User: The target here is cytidine deaminase from Bacillota, an enzyme that converts cytidine to uridine, and the binder is a nanobody of 118 residues.
Target sequence: MNKELLIQKSIEALELSYSPYSHFRVGAAILLKDGNIIQGANIENASYGLTMCAERNTVFRTILSGYKTEDMVALALCADADEVPYPCGACRQVLSELFPLDAPIYVHNTRGKILETTVKELLPYIFNKENMD
Starting nanobody: QVQLVETGGGLVQAGGSLRLSCATSGFIFKYYPMGWYRQAPGKERELVASIDVDGDTKYADSVKGRFTISRDNAKNTISLEMNSLKPDDTAVYYCNIFYEYLEGFNNWGQGTQVTVSS

Computed backbone of the complex, before any changes:
Amino acid sequence: MNKELLIQKSIEALELSYSPYSHFRVGAAILLKDGNIIQGANIENASYGLTMCAERNTVFRTILSGYKTEDMVALALCADADEVPYPCGACRQVLSELFPLDAPIYVHNTRGKILETTVKELLPYIFNKENMD
Amino acid sequence: QVQLVETGGGLVQAGGSLRLSCATSGFIFKYYPMGWYRQAPGKERELVASIDVDGDTKYADSVKGRFTISRDNAKNTISLEMNSLKPDDTAVYYCNIFYEYLEGFNNWGQGTQVTVSS
């Protein structure tokens, strides 16, 4: 798996962000089994309840491009901030349905921090009840 | 394609100074934390200094107070000013993208040789 290219693509995706209200940009990239990488970014709205996080619109874009969950290899998320961008609860729920549970999710920033996690780690209670029974 | 070109190395007497430069291309430089690394003969490549996008710097204990890393986003370059050089600083010096727990991106340049004579 080309982790370095995936990280690079999530950084480039910061340019796709529409974040005039918070100035908090997040870029995302999903690596697919065929080697393709689909990018996305956060899209804010003045009504914050309508804001779309980077990982959500990227996984939606991937599905709408004709890929299935099993085609997704890894996800990278980049914030232009001091902290790494863990998905929020709503986005964890979306990923639990559309993204492979054990595939790596790299959360990193422009300050040199990078961590690896999975949907299973982010939502252990829900997956223990729904996916392990 | 990521490219990294190191220059400024040479032979210098102990106590002397050198300034290394790294020209970069193939990525949006302003978004990347960067580092200088060195590799002495028979040793692993090690991080010497890093600088993030805000200009915040970190240094290996062996070079603190003697080396200064800087970046120029307009020229897409980083530099390493090396003062009070010691024979133990003799190595090939490389620049690269820096992340914790990574050995740098796999786009290493040729590096620049620094040799410090006693």
């Amino acid at each position: 798996m080309n982790k370095e290219l995936l990280i690079q693509k999530s950084i480039e995706a910061l340019e796709l962000s529409y974040s005039p209200y918070s100035h908090f940009r997040v870029g995302a990239a999903i690596l697919l089994k065929d080697g393709n990488i689909i990018q996305g970014a956060n899209i804010e709205n003045a009504s914050y309840g309508l804001t779309m996080c980077a990982e959500r619109n990227t996984v939606f874009r991937t599905i709408l491009s004709g890929y299935k969950t099993e085609d997704m290899v890894a996800l990278a998320l980049c914030a232009d901030a001091d902290e790494v961008p863990y998905p929020c609860g709503a986005c964890r729920q979306v990923l639990s349905e559309l993204f492979p549970l054990d595939a790596p999710i790299y959360v990193h920033n422009t300050r040199g921090k990078i961590l690896e996690t999975t949907v299973k780690e982010l939502l252990p209670y829900i997956f223990n009840k729904e996916n392990m029974d | 394609q990521v490219q990294l070109v190191e220059t400024g190395g040479g032979l210098v007497q102990a106590g002397g100074s050198l300034r290394l430069s790294c020209a970069t291309s193939g990525f949006i430089f302003k978004y990347y934390p960067m580092g200088w690394y060195r590799q002495a003969p028979g040793k692993e490549r090690e991080l010497v200094a890093s600088i993030d996008v805000d200009g915040d710097t970190k240094y290996a204990d062996s070079v603190k107070g003697r080396f200064t890393i800087s970046r120029d986003n307009a020229k897409n370059t980083i530099s390493l000013e090396m003062n009070s050089l010691k024979p133990d600083d003799t190595a090939v010096y490389y620049c690269n993208i820096f992340y914790e727990y990574l050995e740098g991106f796999n786009n290493w340049g040729q590096g620049t040789q620094v040799t410090v004579s006693s």
Which part of the target does the nanobody sit on?

Model: It sits on a surface made of one face of a helix, with Glu4, Ile7, Ile11, Glu12, Leu14 and Glu15, beside a strand and turn running from His108 to Ile114. Arg25, Asp80 and Asp82 lie at the edge. So the site mixes greasy patches, several acids and one prominent arginine, Arg111. Both chains are numbered sequentially. The structures and the binding outcomes alike are computed from modeled complexes, not measured.

User: And how does the starting nanobody meet that surface?

Model: With all three of its variable loops. In CDR1, the model packs Ile28 on Glu12, Tyr31 and Tyr32 on Ile11, and Pro33 on the turn at Thr110 to Gly112. In CDR2, Asp52 and Val53 lie against Arg111, and Asp54 forms a salt bridge with it, though Asp54 also sits near the like-charged Asp82. In CDR3, Tyr99 covers the strand, the backbone of Glu100 pairs with that of Gly112, and Phe105 packs on Glu4 and Ile7. This design is the first reference.

User: Step 1 puts phenylalanine in place of Tyr31 in CDR1. What does losing one hydroxyl do?

Model: The substitution is predicted to be harmful, so the reference stays. Tyr31 packs on Ile11, Leu14, Glu15 and Thr110, and hydrogen-bonds to Glu15 and Arg25 of the target. Phenylalanine keeps the ring but cannot make those hydrogen bonds, which probably explains the loss. The variant's own pose is too uncertain to read contacts from.

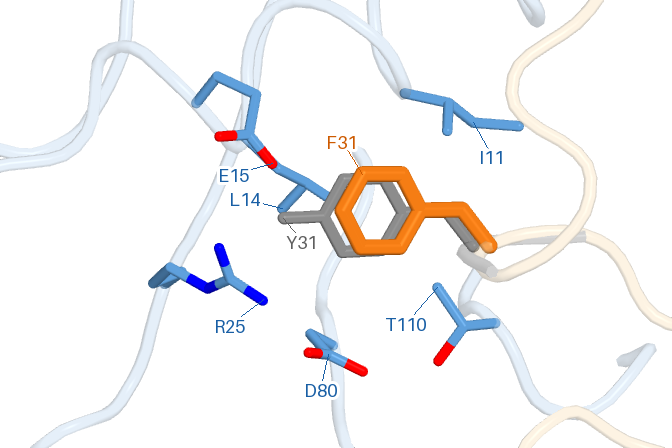
Phenylalanine (orange) in place of Tyr31 (gray), near target residues Ile11, Leu14, Glu15, Arg25 and Thr110 (blue). In every panel, a dashed line is a polar contact in that particular model; a bond that most other predictions lack is treated as absent in the text.

User: Step 2 moves to CDR3, with glycine in place of Asn106. Is a side chain needed there?

Model: By the score it is about level with the reference, so the change is harmless but not carried forward. The backbone of Asn106 hydrogen-bonds to the target's Glu4; with glycine only a faint touch remains, while the binder's Phe98 gains packing on Gly112. The asparagine side chain probably contributes little here.

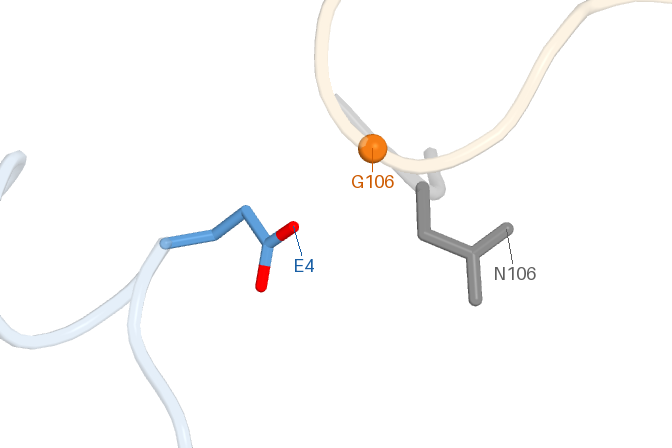
Glycine in place of Asn106, facing target residue Glu4.

User: Step 3 puts arginine in place of Tyr32 in CDR1. Could a long, charged side chain work at that spot?

Model: It is predicted to bind much more weakly, and the reference is unchanged. Tyr32 packs on Ile11, a greasy residue on the target's helix. Arginine brings a charge and no aromatic ring, a poor exchange beside isoleucine, which may be why the model no longer settles on a clear placement.

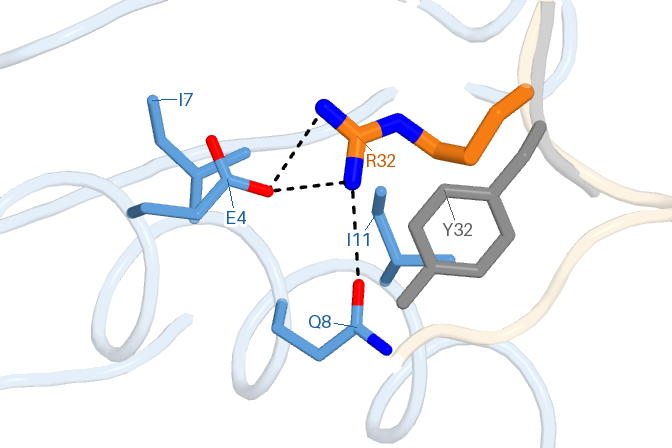
Arginine in place of Tyr32, near target residues Glu4, Ile7, Gln8 and Ile11.

User: Step 4 makes three substitutions together: proline in place of Val53 and aspartate in place of Gly55, both in CDR2, and glycine in place of Tyr101 in CDR3. What is the combined effect?

Model: Together they are superior by the score, and the triple variant becomes the new reference. The contacts don't explain the gain. Val53 packs on Thr110 and Arg111, whereas Pro53 keeps only Thr110. Position 55 has no steady contact before or after, and Tyr101 gives up just a light touch on Ile114. Nothing here separates the three, so none can be credited alone.

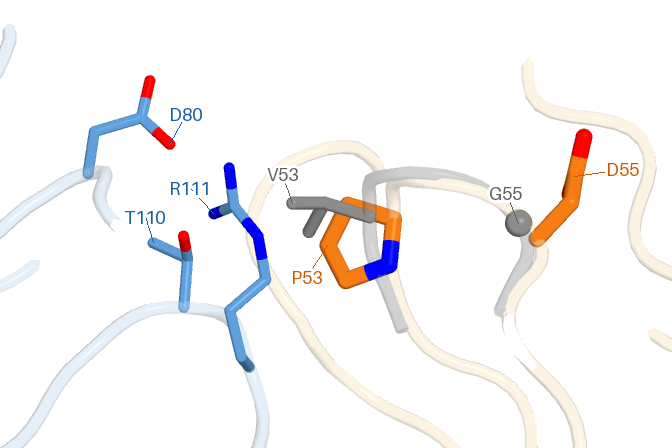
Proline in place of Val53 and aspartate in place of Gly55, near target residues Asp80, Thr110 and Arg111.

User: Step 5 places glutamate where Ile28 sits in CDR1. How does an acid fare there?

Model: Badly: the prediction is a large loss, and the step 4 design remains the reference. Ile28 packs on the target's Glu12. A glutamate there would bring one negative charge up to another, and that repulsion is the likely reason. No dependable pose emerges for the variant.

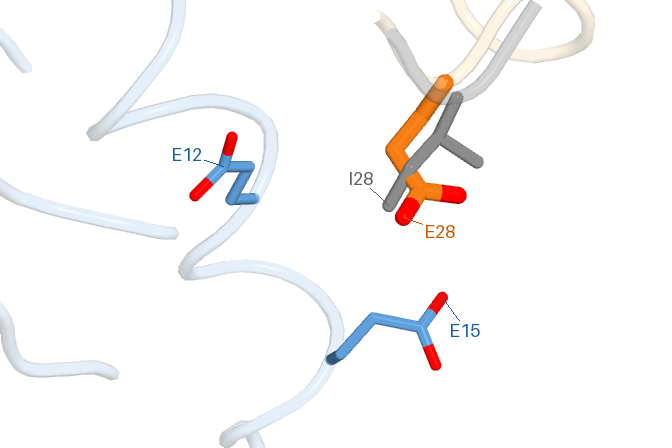
Glutamate in place of Ile28, laid onto the earlier design's pose, near target residues Glu12 and Glu15.

User: Step 6 is a small trim in CDR3, valine in place of Leu102. Does so slight a change register?

Model: Yes, it is inferior by the score, so leucine stays in the reference. Leu102 packs on Ile114 of the target, and valine only just reaches it. Both are greasy, so the shorter side chain is the probable cause.

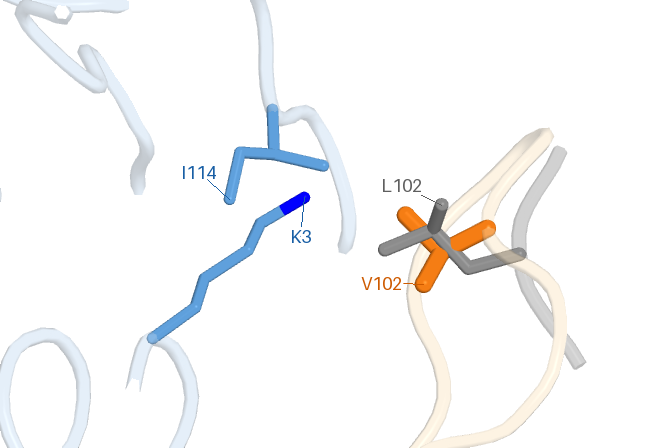
Valine in place of Leu102, near target residues Lys3 and Ile114.

User: Step 7 puts asparagine in place of Asp52 in CDR2, removing a negative charge that faces an arginine. Does that matter?

Model: Hardly at all: the two are predicted to bind about equally well, and the reference keeps its aspartate. Asp52 packs on Arg111, and Asn52 does the same. The two side chains are nearly the same size, which suggests that the contact depends little on the charge.

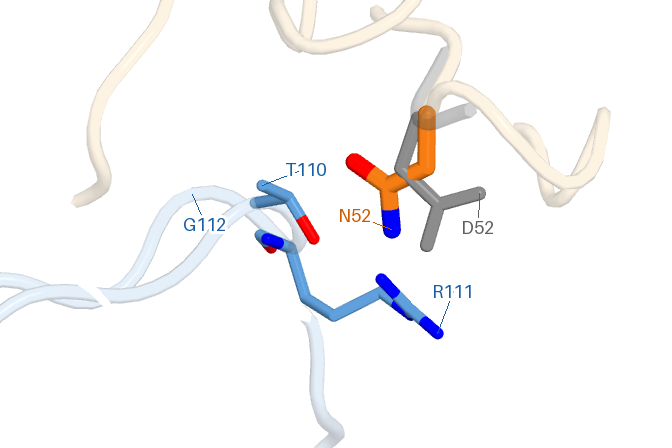
Asparagine in place of Asp52, near target residues Thr110, Arg111 and Gly112.

User: Step 8 combines tryptophan in place of Tyr32, valine in place of Asp52 and isoleucine in place of Phe105. Can the interface absorb all three?

Model: The trio is predicted to be severely harmful, and the reference holds. It alters the packing on Ile11 (from Tyr32), on Arg111 (from Asp52) and on Glu4 and Ile7 (from Phe105), and the model finds no convincing arrangement for the result. Which substitution does the damage cannot be told from this step.

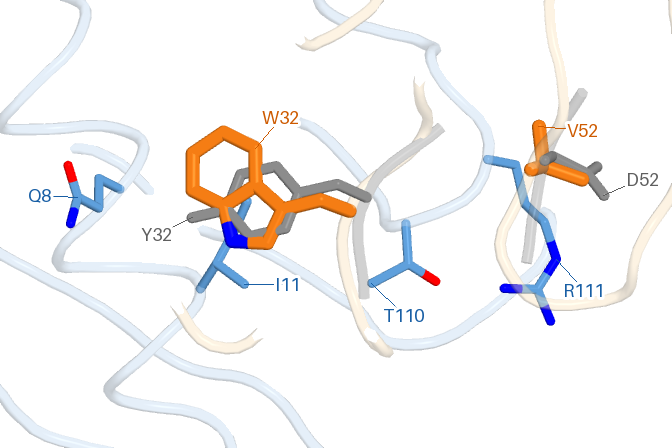
Tryptophan in place of Tyr32 and valine in place of Asp52, near target residues Gln8, Ile11, Thr110 and Arg111.

User: Step 9 is another trio: leucine in place of Tyr32, lysine in place of Pro53 and arginine in place of Leu102. How does it compare?

Model: It is far inferior by the score, and nothing carries over. In the reference, these residues pack on Ile11, Thr110 and Ile114 in turn. Two of the changes bring in positive charge, and the one at position 102 would sit by greasy Ile114, which may hurt. The blame still can't be divided, and the modelled pose is unreliable.

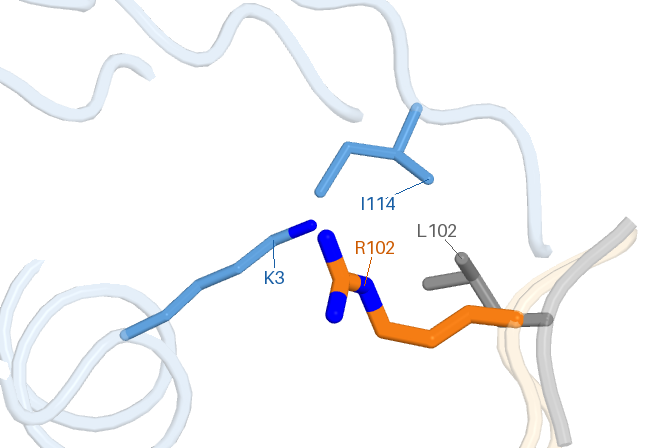
Arginine in place of Leu102, laid onto the earlier design's pose, near target residues Lys3 and Ile114.

User: Step 10 returns to Asp52, this time with tryptophan. Might a large aromatic ring stack on the arginine?

Model: The prediction says no: binding is expected to be much weaker, so Asp52 stays. It packs on Arg111, and tryptophan yields no trustworthy pose there. As asparagine is tolerated at this position, sheer bulk is the likelier problem than the lost charge.

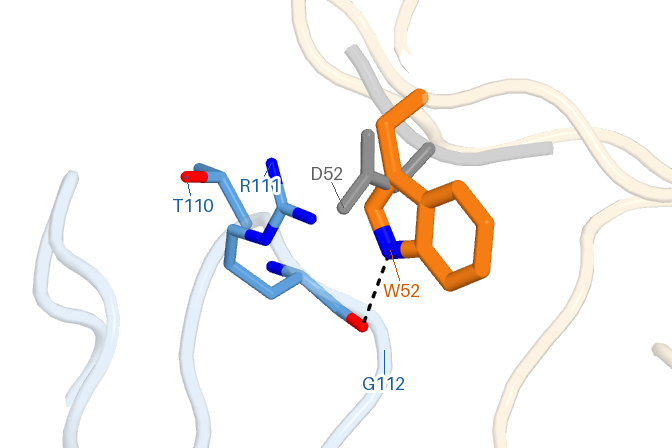
Tryptophan in place of Asp52, near target residues Thr110, Arg111 and Gly112.

User: Step 11 puts alanine in place of Pro33 in CDR1. What happens when that ring is cut back?

Model: This substitution is predicted to be strongly helpful, and the variant becomes the new reference. Yet its contacts shrink: Pro33 packs on Thr110, Arg111 and Gly112, while Ala33 merely grazes the same three. The listed contacts therefore do not account for the gain.

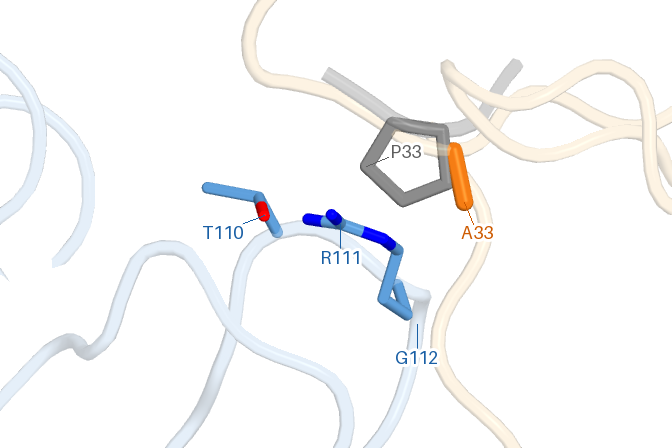
Alanine in place of Pro33, near target residues Thr110, Arg111 and Gly112.

User: Step 12 changes three residues at once: threonine in place of Tyr31, proline in place of Phe98 and serine in place of Leu102. What does the score say?

Model: It puts the variant far below the reference, which stays as it is. Tyr31 has both packing and hydrogen bonds to lose, and Leu102 its packing on Ile114; Phe98 makes only a light touch on Gly112. Smaller side chains at 31 and 102 probably cover less of the target, but the three effects cannot be separated, and the pose is not confident.

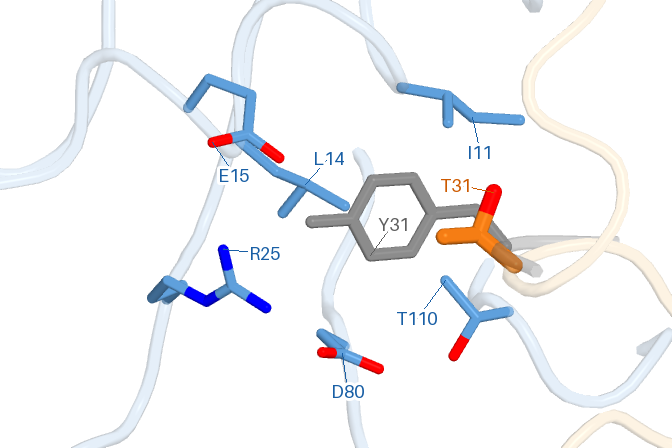
Threonine in place of Tyr31, laid onto the earlier design's pose, near target residues Ile11, Leu14, Glu15, Arg25 and Thr110.

User: Step 13 puts isoleucine in place of Tyr32. Is a greasy side chain enough against Ile11?

Model: Apparently not: it is predicted to bind far more weakly, and Tyr32 is retained. Ile32 still packs on Ile11, just as the tyrosine does, so the contacts leave the drop unexplained. Isoleucine lacks the aromatic ring and the hydroxyl, and either could matter.

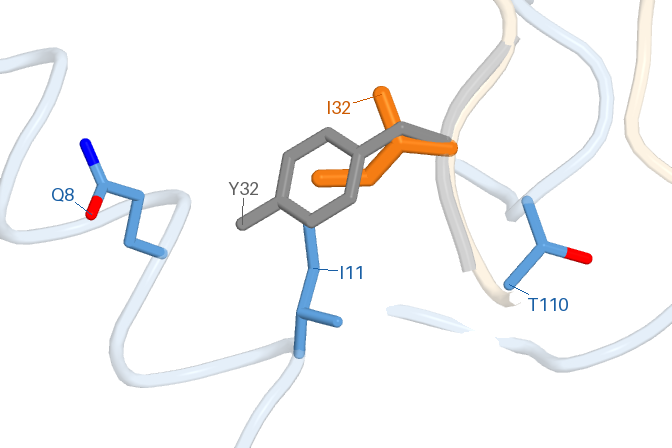
Isoleucine in place of Tyr32, near target residues Gln8, Ile11 and Thr110.

User: Step 14 puts serine in place of Asn106 in CDR3. Does a small polar side chain change anything?

Model: It is superior by the score and becomes the new reference. In the preceding reference Asn106 scarcely meets Glu4. Ser106 makes a backbone hydrogen bond to Glu4 and a further hydrogen bond with it, a plausible source of the gain, since an acid readily pairs with a small hydroxyl.

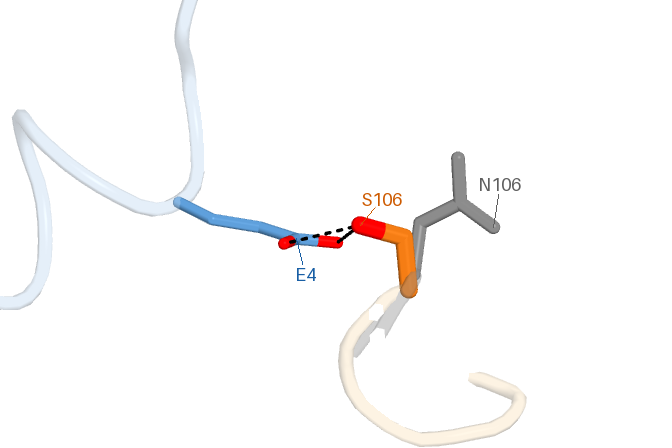
Serine in place of Asn106, facing target residue Glu4.

User: Step 15 puts lysine in place of Phe105, close to that same glutamate. Does the opposite charge help?

Model: No, the substitution is predicted to be very harmful, and the reference keeps Phe105. That ring packs on both Glu4 and Ile7. Lysine might attract the acid, but it gives up a greasy aromatic surface beside Ile7, which is probably the greater cost. The variant has no well-defined pose.

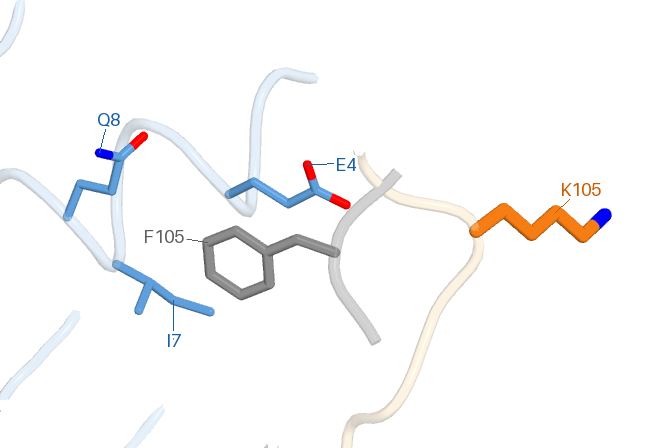
Lysine in place of Phe105, laid onto the earlier design's pose, near target residues Glu4, Ile7 and Gln8.

User: Which design stands at the end, and how does it differ from the start?

Model: The step 14 design is the overall best, and it is predicted to bind far more tightly than the start. It carries Ala33, Pro53, Asp55, Gly101 and Ser106, and its modelled interface is confident.
Final nanobody: QVQLVETGGGLVQAGGSLRLSCATSGFIFKYYAMGWYRQAPGKERELVASIDPDDDTKYADSVKGRFTISRDNAKNTISLEMNSLKPDDTAVYYCNIFYEGLEGFSNWGQGTQVTVSS

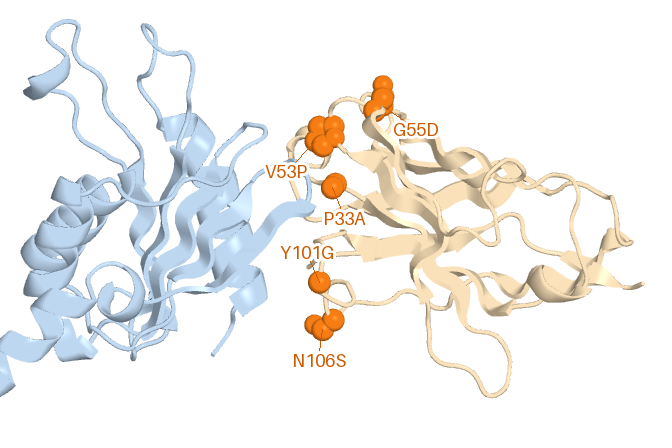
The whole final complex, with the target in pale blue, the nanobody in pale orange and the side chains that differ from the start as orange spheres.

User: So what does this target want from a binder?

Model: The predictions favor an aromatic, hydrogen-bonding residue at 31, where tyrosine meets both the greasy helix and its polar edge. Position 32 favors tyrosine too: arginine and isoleucine each fail alone, while tryptophan and leucine fail only in company. Position 28 suits a greasy side chain, and an acid facing Glu12 is best avoided.

Against the turn, alanine is preferred to proline at 33, for reasons the contacts don't show. Position 52 accepts aspartate or asparagine but not bulky tryptophan. Asp54 keeps its salt bridge with Arg111 throughout, though no step tests it. Proline at 53 comes as part of a helpful trio, so its own value is unknown.

In CDR3, leucine at 102 reaches Ile114 better than valine does, and phenylalanine at 105 should not give way to lysine. Serine at 106 suits Glu4, where glycine merely matches asparagine. Tyr99 and the backbone of Glu100 hold the strand in the model, but neither is tested by substitution.